# Editing a nanobody against a Haloarchaeobius protein

The target was a predicted transcriptional regulator from Haloarchaeobius, or possibly one domain of it.

Target sequence: MASQRDADGEPFRVRLESADEFYQRIDGGTADALSVRSEAELARLFAPANVRLLRELGSDEPTTVADLAGVLDRDEDEIADALNVLERFGLVRVDPDENGRVERAAVRYDSVEISIPLE

Starting nanobody, numbered sequentially along the chain: QVQLVESGGGLVQTGDSLRLSCAASGRTSIIYAMGWFRQAPGKERELVAAIEMFDGSTYYADFAKGRFTISRDNAKNMLYLRMSSLKPEDTAVYYCAALTPDLDSKRPRLLAYWGQGTQVTVSS

Folding the sequences together gives this model.
């Protein structure tokens, strides 16, 4: 089967599921959706401040933390912390400076889709 | 890449306590979650406990609740499992695992890294 590394335009997919559902299946291979294991985690990851941050980032040209701080009227350290979290979830890529601090970032996807099973 | 090395296993008696350690190295800044799994002879590997790096939330298998505690030291990139009130049924190879996003792929998927395991044997 050919690799789908080049599947441009694929949204980042997030699924709300319980920890039991998630950790029971990690040996069986990961689906093409990130698992978020609680409503609180979902709310923190996609809090308005994070959504505004994601929407300000470019996908092709990385945006500096300094520019983001200026545009969003937020502290640079706060933005860097948020970007590290977003990278850990795979939503952004970060470029560090010489000291390993986040200097620039870009989104890895054109959009985000969130699935919350209601039944 | 992430490398994981477990230690702390051994032979103990029923009722004893034991602390397992897992040292993580490599690209640890993108570790999403870590956990302990175990595999007894002839059985499938099963979750023991997990901890999420985002907020420190912990999850435990039913058999581990009240007896086992997962914890981490981010400064040292260490994961721990304190096991108390050990029973012969806890005899298994214990594996440390780490999950990261696949940052080299356009698909939103997770990569799992496994240690080589440490044997815990609980005698009657």
């Amino acid at each position: 089967m050919a690799s789908q590394r080049d599947a441009d335009g694929e949204p980042f997919r997030v699924r709300l599921e319980s920890a039991d559902e998630f950790y029971q299946r990690i040996d069986g291979g990961t689906a093409d959706a990130l698992s978020v294991r609680s409503e609180a985690e979902l709310a923190r990851l996609f809090a308005p401040a994070n959504v505004r941050l994601l929407r300000e980032l470019g996908s092709d040209e990385p945006t500096t933390v300094a520019d983001l701080a200026g545009v969003l009227d937020r502290d640079e350290d706060e933005i860097a912390d948020a970007l590290n979290v977003l990278e850990r979830f795979g939503l952004v890529r970060v470029d560090p400076d010489e000291n390993g601090r986040v200097e620039r970032a870009a989104v890895r996807y054109d959009s985000v889709e969130i699935s919350i099973p209601l039944e | 890449q992430v490398q994981l090395v477990e230690s702390g296993g051994g032979l103990v008696q029923t009722g004893d306590s034991l602390r397992l350690s897992c040292a993580a190295s490599g690209r640890t800044s993108i570790i999403y979650a870590m956990g302990w799994f175990r595999q007894a002879p002839g059985k499938e590997r099963e979750l023991v406990a997990a901890i999420e790096m985002f907020d420190g939330s912990t999850y435990y298998a039913d058999f581990a609740k009240g007896r086992f505690t997962i914890s981490r030291d981010n400064a040292k990139n260490m994961l721990y499992l304190r096991m108390s009130s050990l029973k012969p049924e806890d005899t298994a190879v214990y594996y440390c695992a780490a999950l990261t996003p696949d940052l080299d792929s356009k698909r939103p998927r997770l990569l799992a890294y496994w240690g080589q395991g440490t044997q815990v044997t609980v005698s009657s």

None of these binders was made or assayed, so every structure and outcome is a computed prediction.

## Design 1: Leu110 to Phe

Changing Leu110 to Phe in the binder's CDR3 loop was predicted to strengthen binding. Leucine had rested against target Phe22 and Leu34. Phenylalanine left Phe22 but reached target Phe12 and the stretch from Ala31 to Leu34, adding a hydrogen bond between its backbone and that of Ala31. This broader fit probably outweighed losses elsewhere, including a salt bridge from binder Arg27 to target Glu87. The edit was kept.

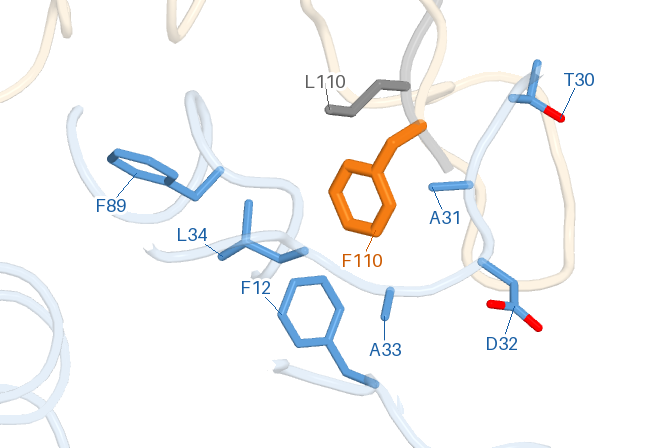
Leu110 to Phe, with the old side chain in gray, the new one in orange, and target residues including Phe12, Ala31 and Leu34 in blue. Here and below, any dashes link polar atoms that lie close in one sampled model; some don't hold up in repeat predictions, and the text doesn't count them.

## Design 2: Leu111 to Glu

With Leu111 to Glu in CDR3, the design ranked worse than the best design so far and was set aside. Both side chains only grazed target Thr30, so direct contacts explained little. The cost may have been indirect, since binder Phe37 and Trp114 both lost contact with target Ile26.

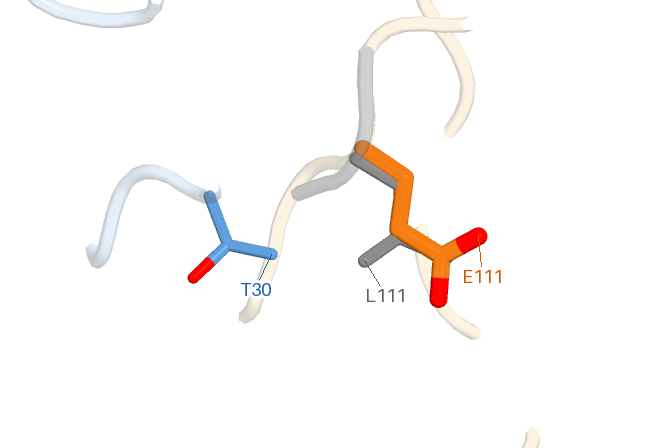
Leu111 to Glu, beside target Thr30.

## Design 3: Pro108 to Gly

The CDR3 edit Pro108 to Gly left predicted binding essentially unchanged and was not adopted. Proline had lain against target Glu10, Phe12 and Tyr109, whereas glycine formed a backbone-to-backbone hydrogen bond with target Leu34. The salt bridge from binder Arg27 returned, but binder Phe110 lost its contact with target Phe12 and its bond to Ala31. Gains and losses apparently cancelled.

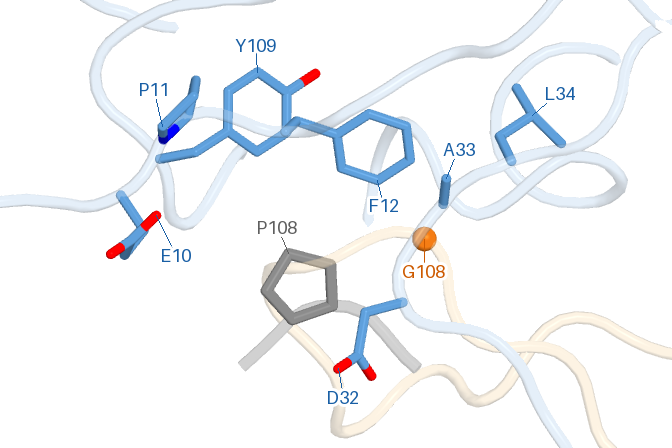
Pro108 to Gly, with target Glu10, Phe12, Leu34 and Tyr109.

## Design 4: Pro108 to Phe

At the same position, Pro108 to Phe weakened the modelled interaction, so proline stayed. The ring kept target Phe12 but exchanged Glu10 and Tyr109 for Asp32, Ala33 and Leu34. Binder Phe110 already covered that patch, so a second ring may have added too little to offset the losses, which included binder Tyr32 against target Arg88.

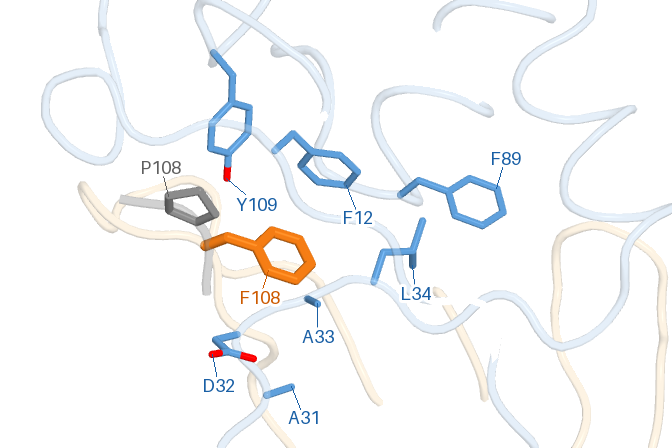
Pro108 to Phe, near target Phe12, Asp32, Ala33 and Leu34.

## Design 5: Arg107 to Asn

Arg107 to Asn, also in CDR3, ranked about level with the best design so far and was not carried forward. Either residue merely brushed target Glu10 and Tyr109, which may explain why removing the positive charge mattered little.

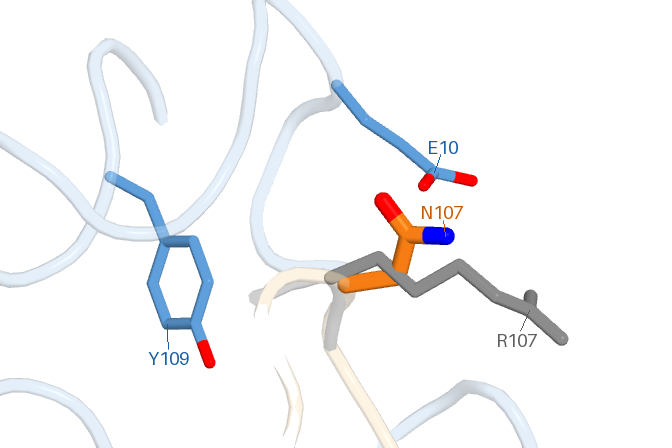
Arg107 to Asn, alongside target Glu10 and Tyr109.

## Design 6: Pro101 to Ser

Changing Pro101 to Ser in CDR3 was predicted to diminish binding, and the edit was dropped. Proline had nestled against target Arg88, Phe89 and Gly90, while serine hydrogen-bonded to their backbone. Polar groups must shed water to form such bonds, so the gain may not have repaid the loss of proline's nonpolar surface and rigidity.

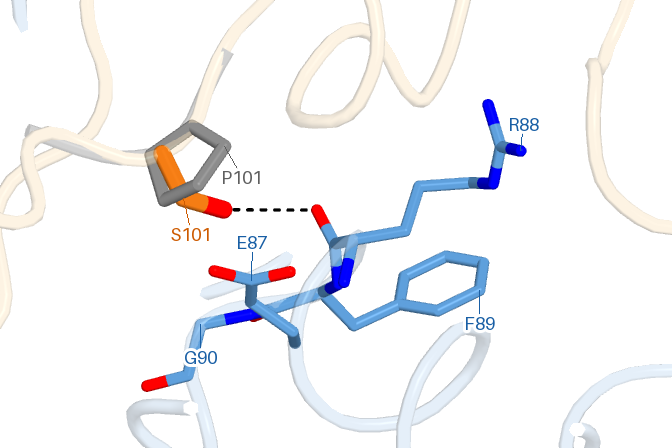
Pro101 to Ser, with the target segment from Glu87 to Gly90.

## Design 7: Tyr32 to Leu

The design carrying Tyr32 to Leu in CDR1 was inferior by the score and was discarded. Tyrosine had spanned target Leu34, Arg88 and Phe89, but leucine reached only Arg88. The smaller side chain seemed unable to bridge these separate target segments as the broad aromatic ring had.

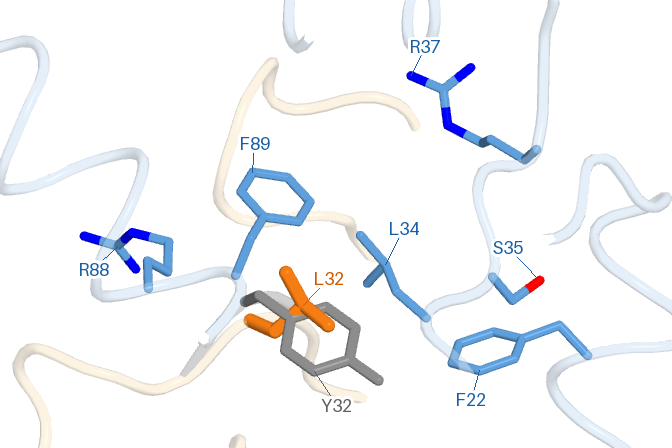
Tyr32 to Leu, near target Leu34, Arg88 and Phe89.

## Design 8: Phe54 to Leu

With Phe54 to Leu in CDR2, the modelled interaction got stronger, giving a new best design so far. Phenylalanine had contacted target Arg44, Leu45, Val85 and Phe89. Leucine retained Arg44 and Phe89, met target Glu41, and hydrogen-bonded to Arg44 through its own backbone. A smaller hydrophobic group may have let the loop settle more comfortably against these helices.

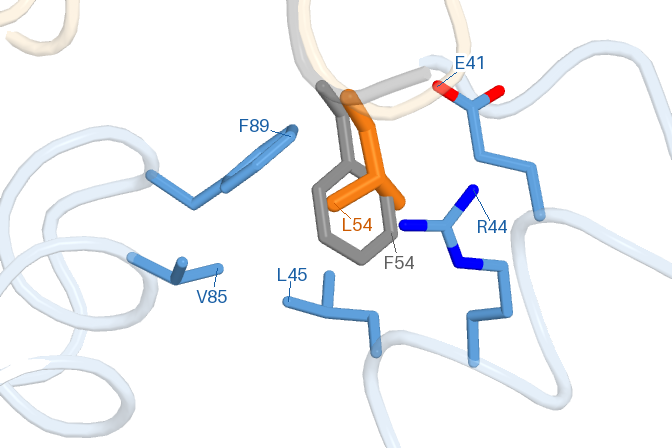
Phe54 to Leu, among target Glu41, Arg44, Leu45, Val85 and Phe89.

## Design 9: Ile31 to Tyr

Ile31 to Tyr in CDR1 ranked worse, and isoleucine was retained. Both residues bonded to target Arg88 through their backbone, so the larger side chain found no new partner. Binder Ile30 lost contact with Arg88, but other contacts appeared, leaving no clear explanation.

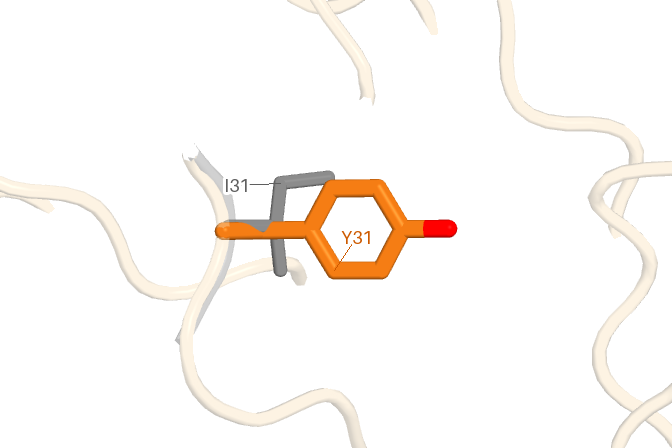
Ile31 to Tyr, with no target residue near enough to be drawn.

## Design 10: Asp55 to Ser

The CDR2 edit Asp55 to Ser was predicted to boost binding and was carried forward. Aspartate had held its negative charge close to that of target Glu41. Neutral serine fitted against target Ala40 and Glu41, hydrogen-bonding to the latter through both backbone and side chain. Binder Glu52 also gained hydrogen bonds to target Ser38 and the backbone of Arg37. Relieving the repulsion probably allowed this polar network to form.

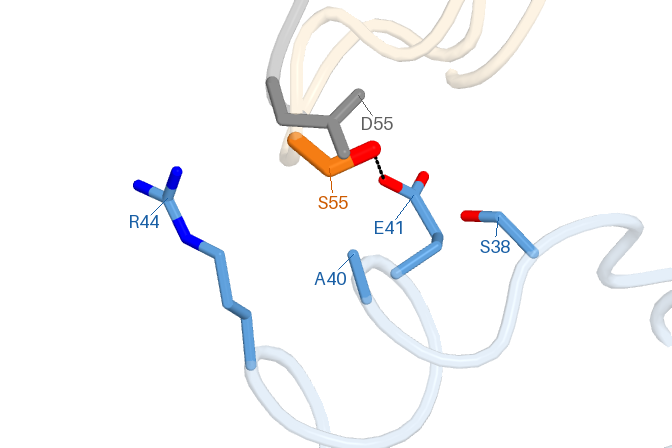
Asp55 to Ser, beside target Ser38, Ala40, Glu41 and Arg44.

## Design 11: Ala33 to Glu

Ala33 to Glu in CDR1 was superior by the score and joined the retained edits. Alanine had made no consistent contact with the target. Glutamate reached target Tyr23 and Arg37, lying against both while forming a hydrogen bond to the tyrosine and a salt bridge to the arginine. These gains apparently outweighed several lost CDR3 contacts, among them a salt bridge from binder Arg109 to target Glu10.

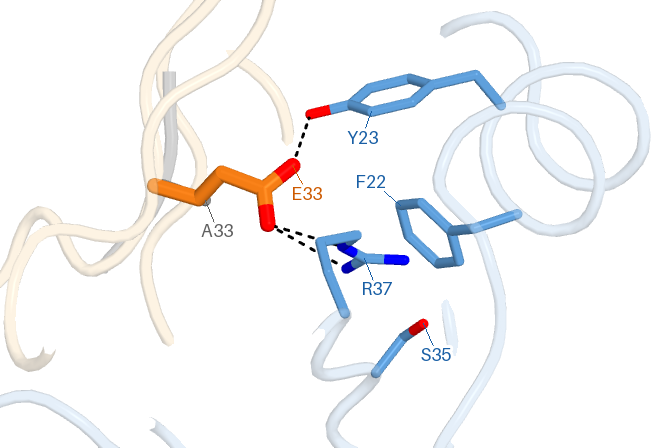
Ala33 to Glu, with target Phe22, Tyr23, Ser35 and Arg37.

## Design 12: Glu33 to Leu

Changing Glu33 to Leu was predicted to weaken binding, so glutamate remained. Leucine touched target Phe22 but gave up the hydrogen bond to Tyr23 and the salt bridge to Arg37. With both alanine and leucine ranking below glutamate, this position seemed to reward polar and charge pairing more than simple filling of space.

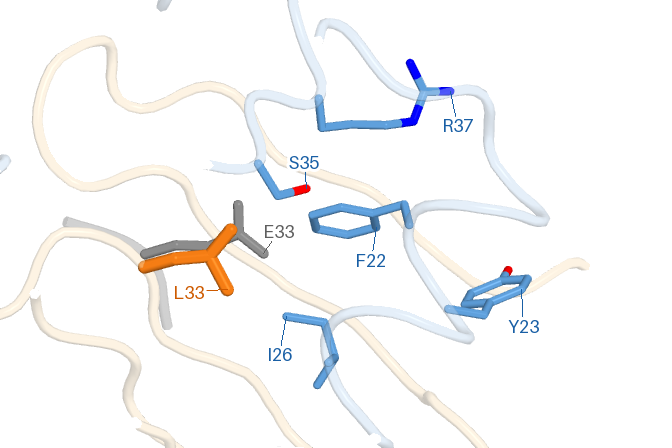
Glu33 to Leu, near target Phe22, Tyr23 and Arg37.

## Design 13: Phe110 to Ile

The modelled interaction got weaker with Phe110 to Ile in CDR3, and the edit was rejected. Isoleucine preserved the backbone bond to target Ala31 but lost Phe12 and Asp32, leaning on target Phe22 as the original leucine had. Both aliphatic residues ranked below phenylalanine, suggesting that the ring's reach toward Phe12 mattered beyond the backbone bond.

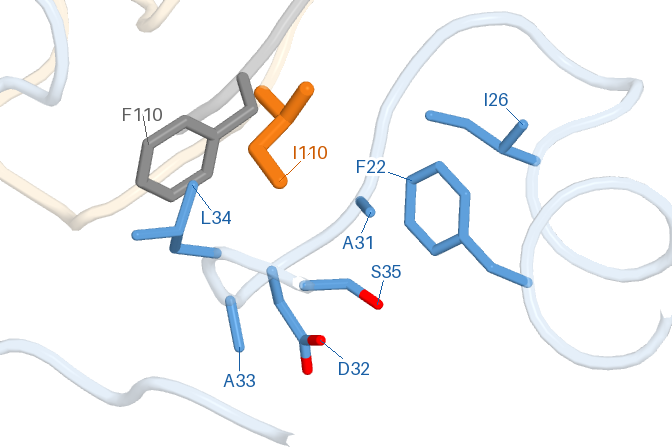
Phe110 to Ile, with target Phe22 and the segment from Ala31 to Ser35.

## Design 14: Leu54 to Phe

Leu54 to Phe, which restored the starting CDR2 residue, ranked far worse and was not kept. In the best design so far, leucine touched target Arg44, Leu45, Val85 and Phe89. The ring missed Leu45, while binder Ser55 lost target Ala40 and binder Ser57 lost its hydrogen bond to target Ser38. Leu45 alone was an unlikely explanation, because leucine had prevailed without it in design 8. More plausibly, the ring's bulk disturbed the seating of the loop.

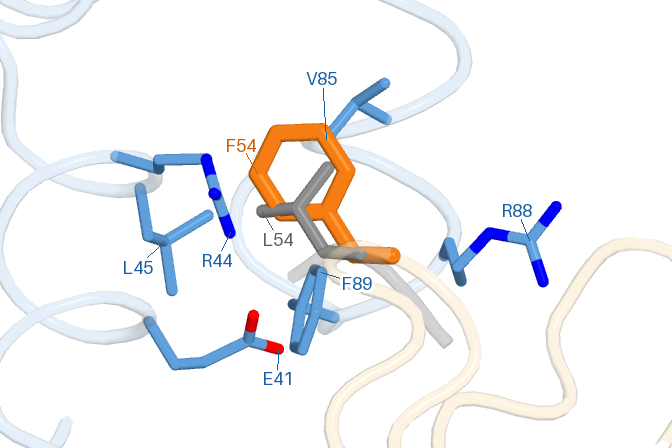
Leu54 to Phe, among target Arg44, Leu45, Val85 and Phe89.

## Design 15: Ser57 to Arg

Ser57 to Arg in CDR2 was inferior by the score, so serine stayed. Arginine replaced the hydrogen bond to target Ser38 with a contact on target Ala40. Binder Ser55 lost its own contact with Ala40, and binder Leu54 lost target Leu45. The long side chain may have displaced its neighbors.

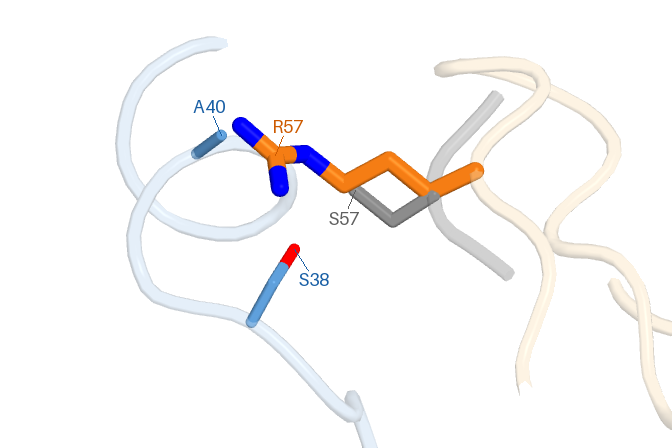
Ser57 to Arg, beside target Ser38 and Ala40.

## The final design

Design 11 was the best overall, combining Ala33 to Glu, Phe54 to Leu, Asp55 to Ser and Leu110 to Phe. It ranked far better than the starting nanobody, and its interface was predicted with confidence.

Final sequence: QVQLVESGGGLVQTGDSLRLSCAASGRTSIIYEMGWFRQAPGKERELVAAIEMLSGSTYYADFAKGRFTISRDNAKNMLYLRMSSLKPEDTAVYYCAALTPDLDSKRPRFLAYWGQGTQVTVSS

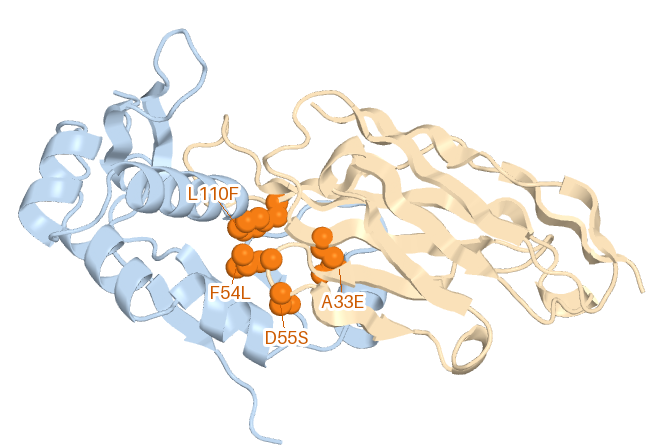
The whole final complex, with the target in pale blue, the binder in pale orange, and side chains that differ from the start as orange spheres.

## What this target wants from a binder

The predictions favored an interface shared among all three binder loops. Aromatic rings suited positions 32 and 110, where Tyr32 spanned target Leu34, Arg88 and Phe89, and Phe110 reached target Phe12. Proline suited position 101, against target Arg88 to Gly90. In CDR2, the preference was for a medium-sized hydrophobic leucine at 54 and small, hydrogen-bonding serines at 55 and 57. The value of charge appeared to be local: an acid was favored at binder position 33, facing target Arg37, but disfavored at 55, beside target Glu41.

The predictions argued against aliphatic replacements at binder positions 32, 33 and 110, serine at 101, arginine at 57 and glutamate at 111. They also disfavored the aromatic rings tried at 31, at 108 and, most strongly, at 54.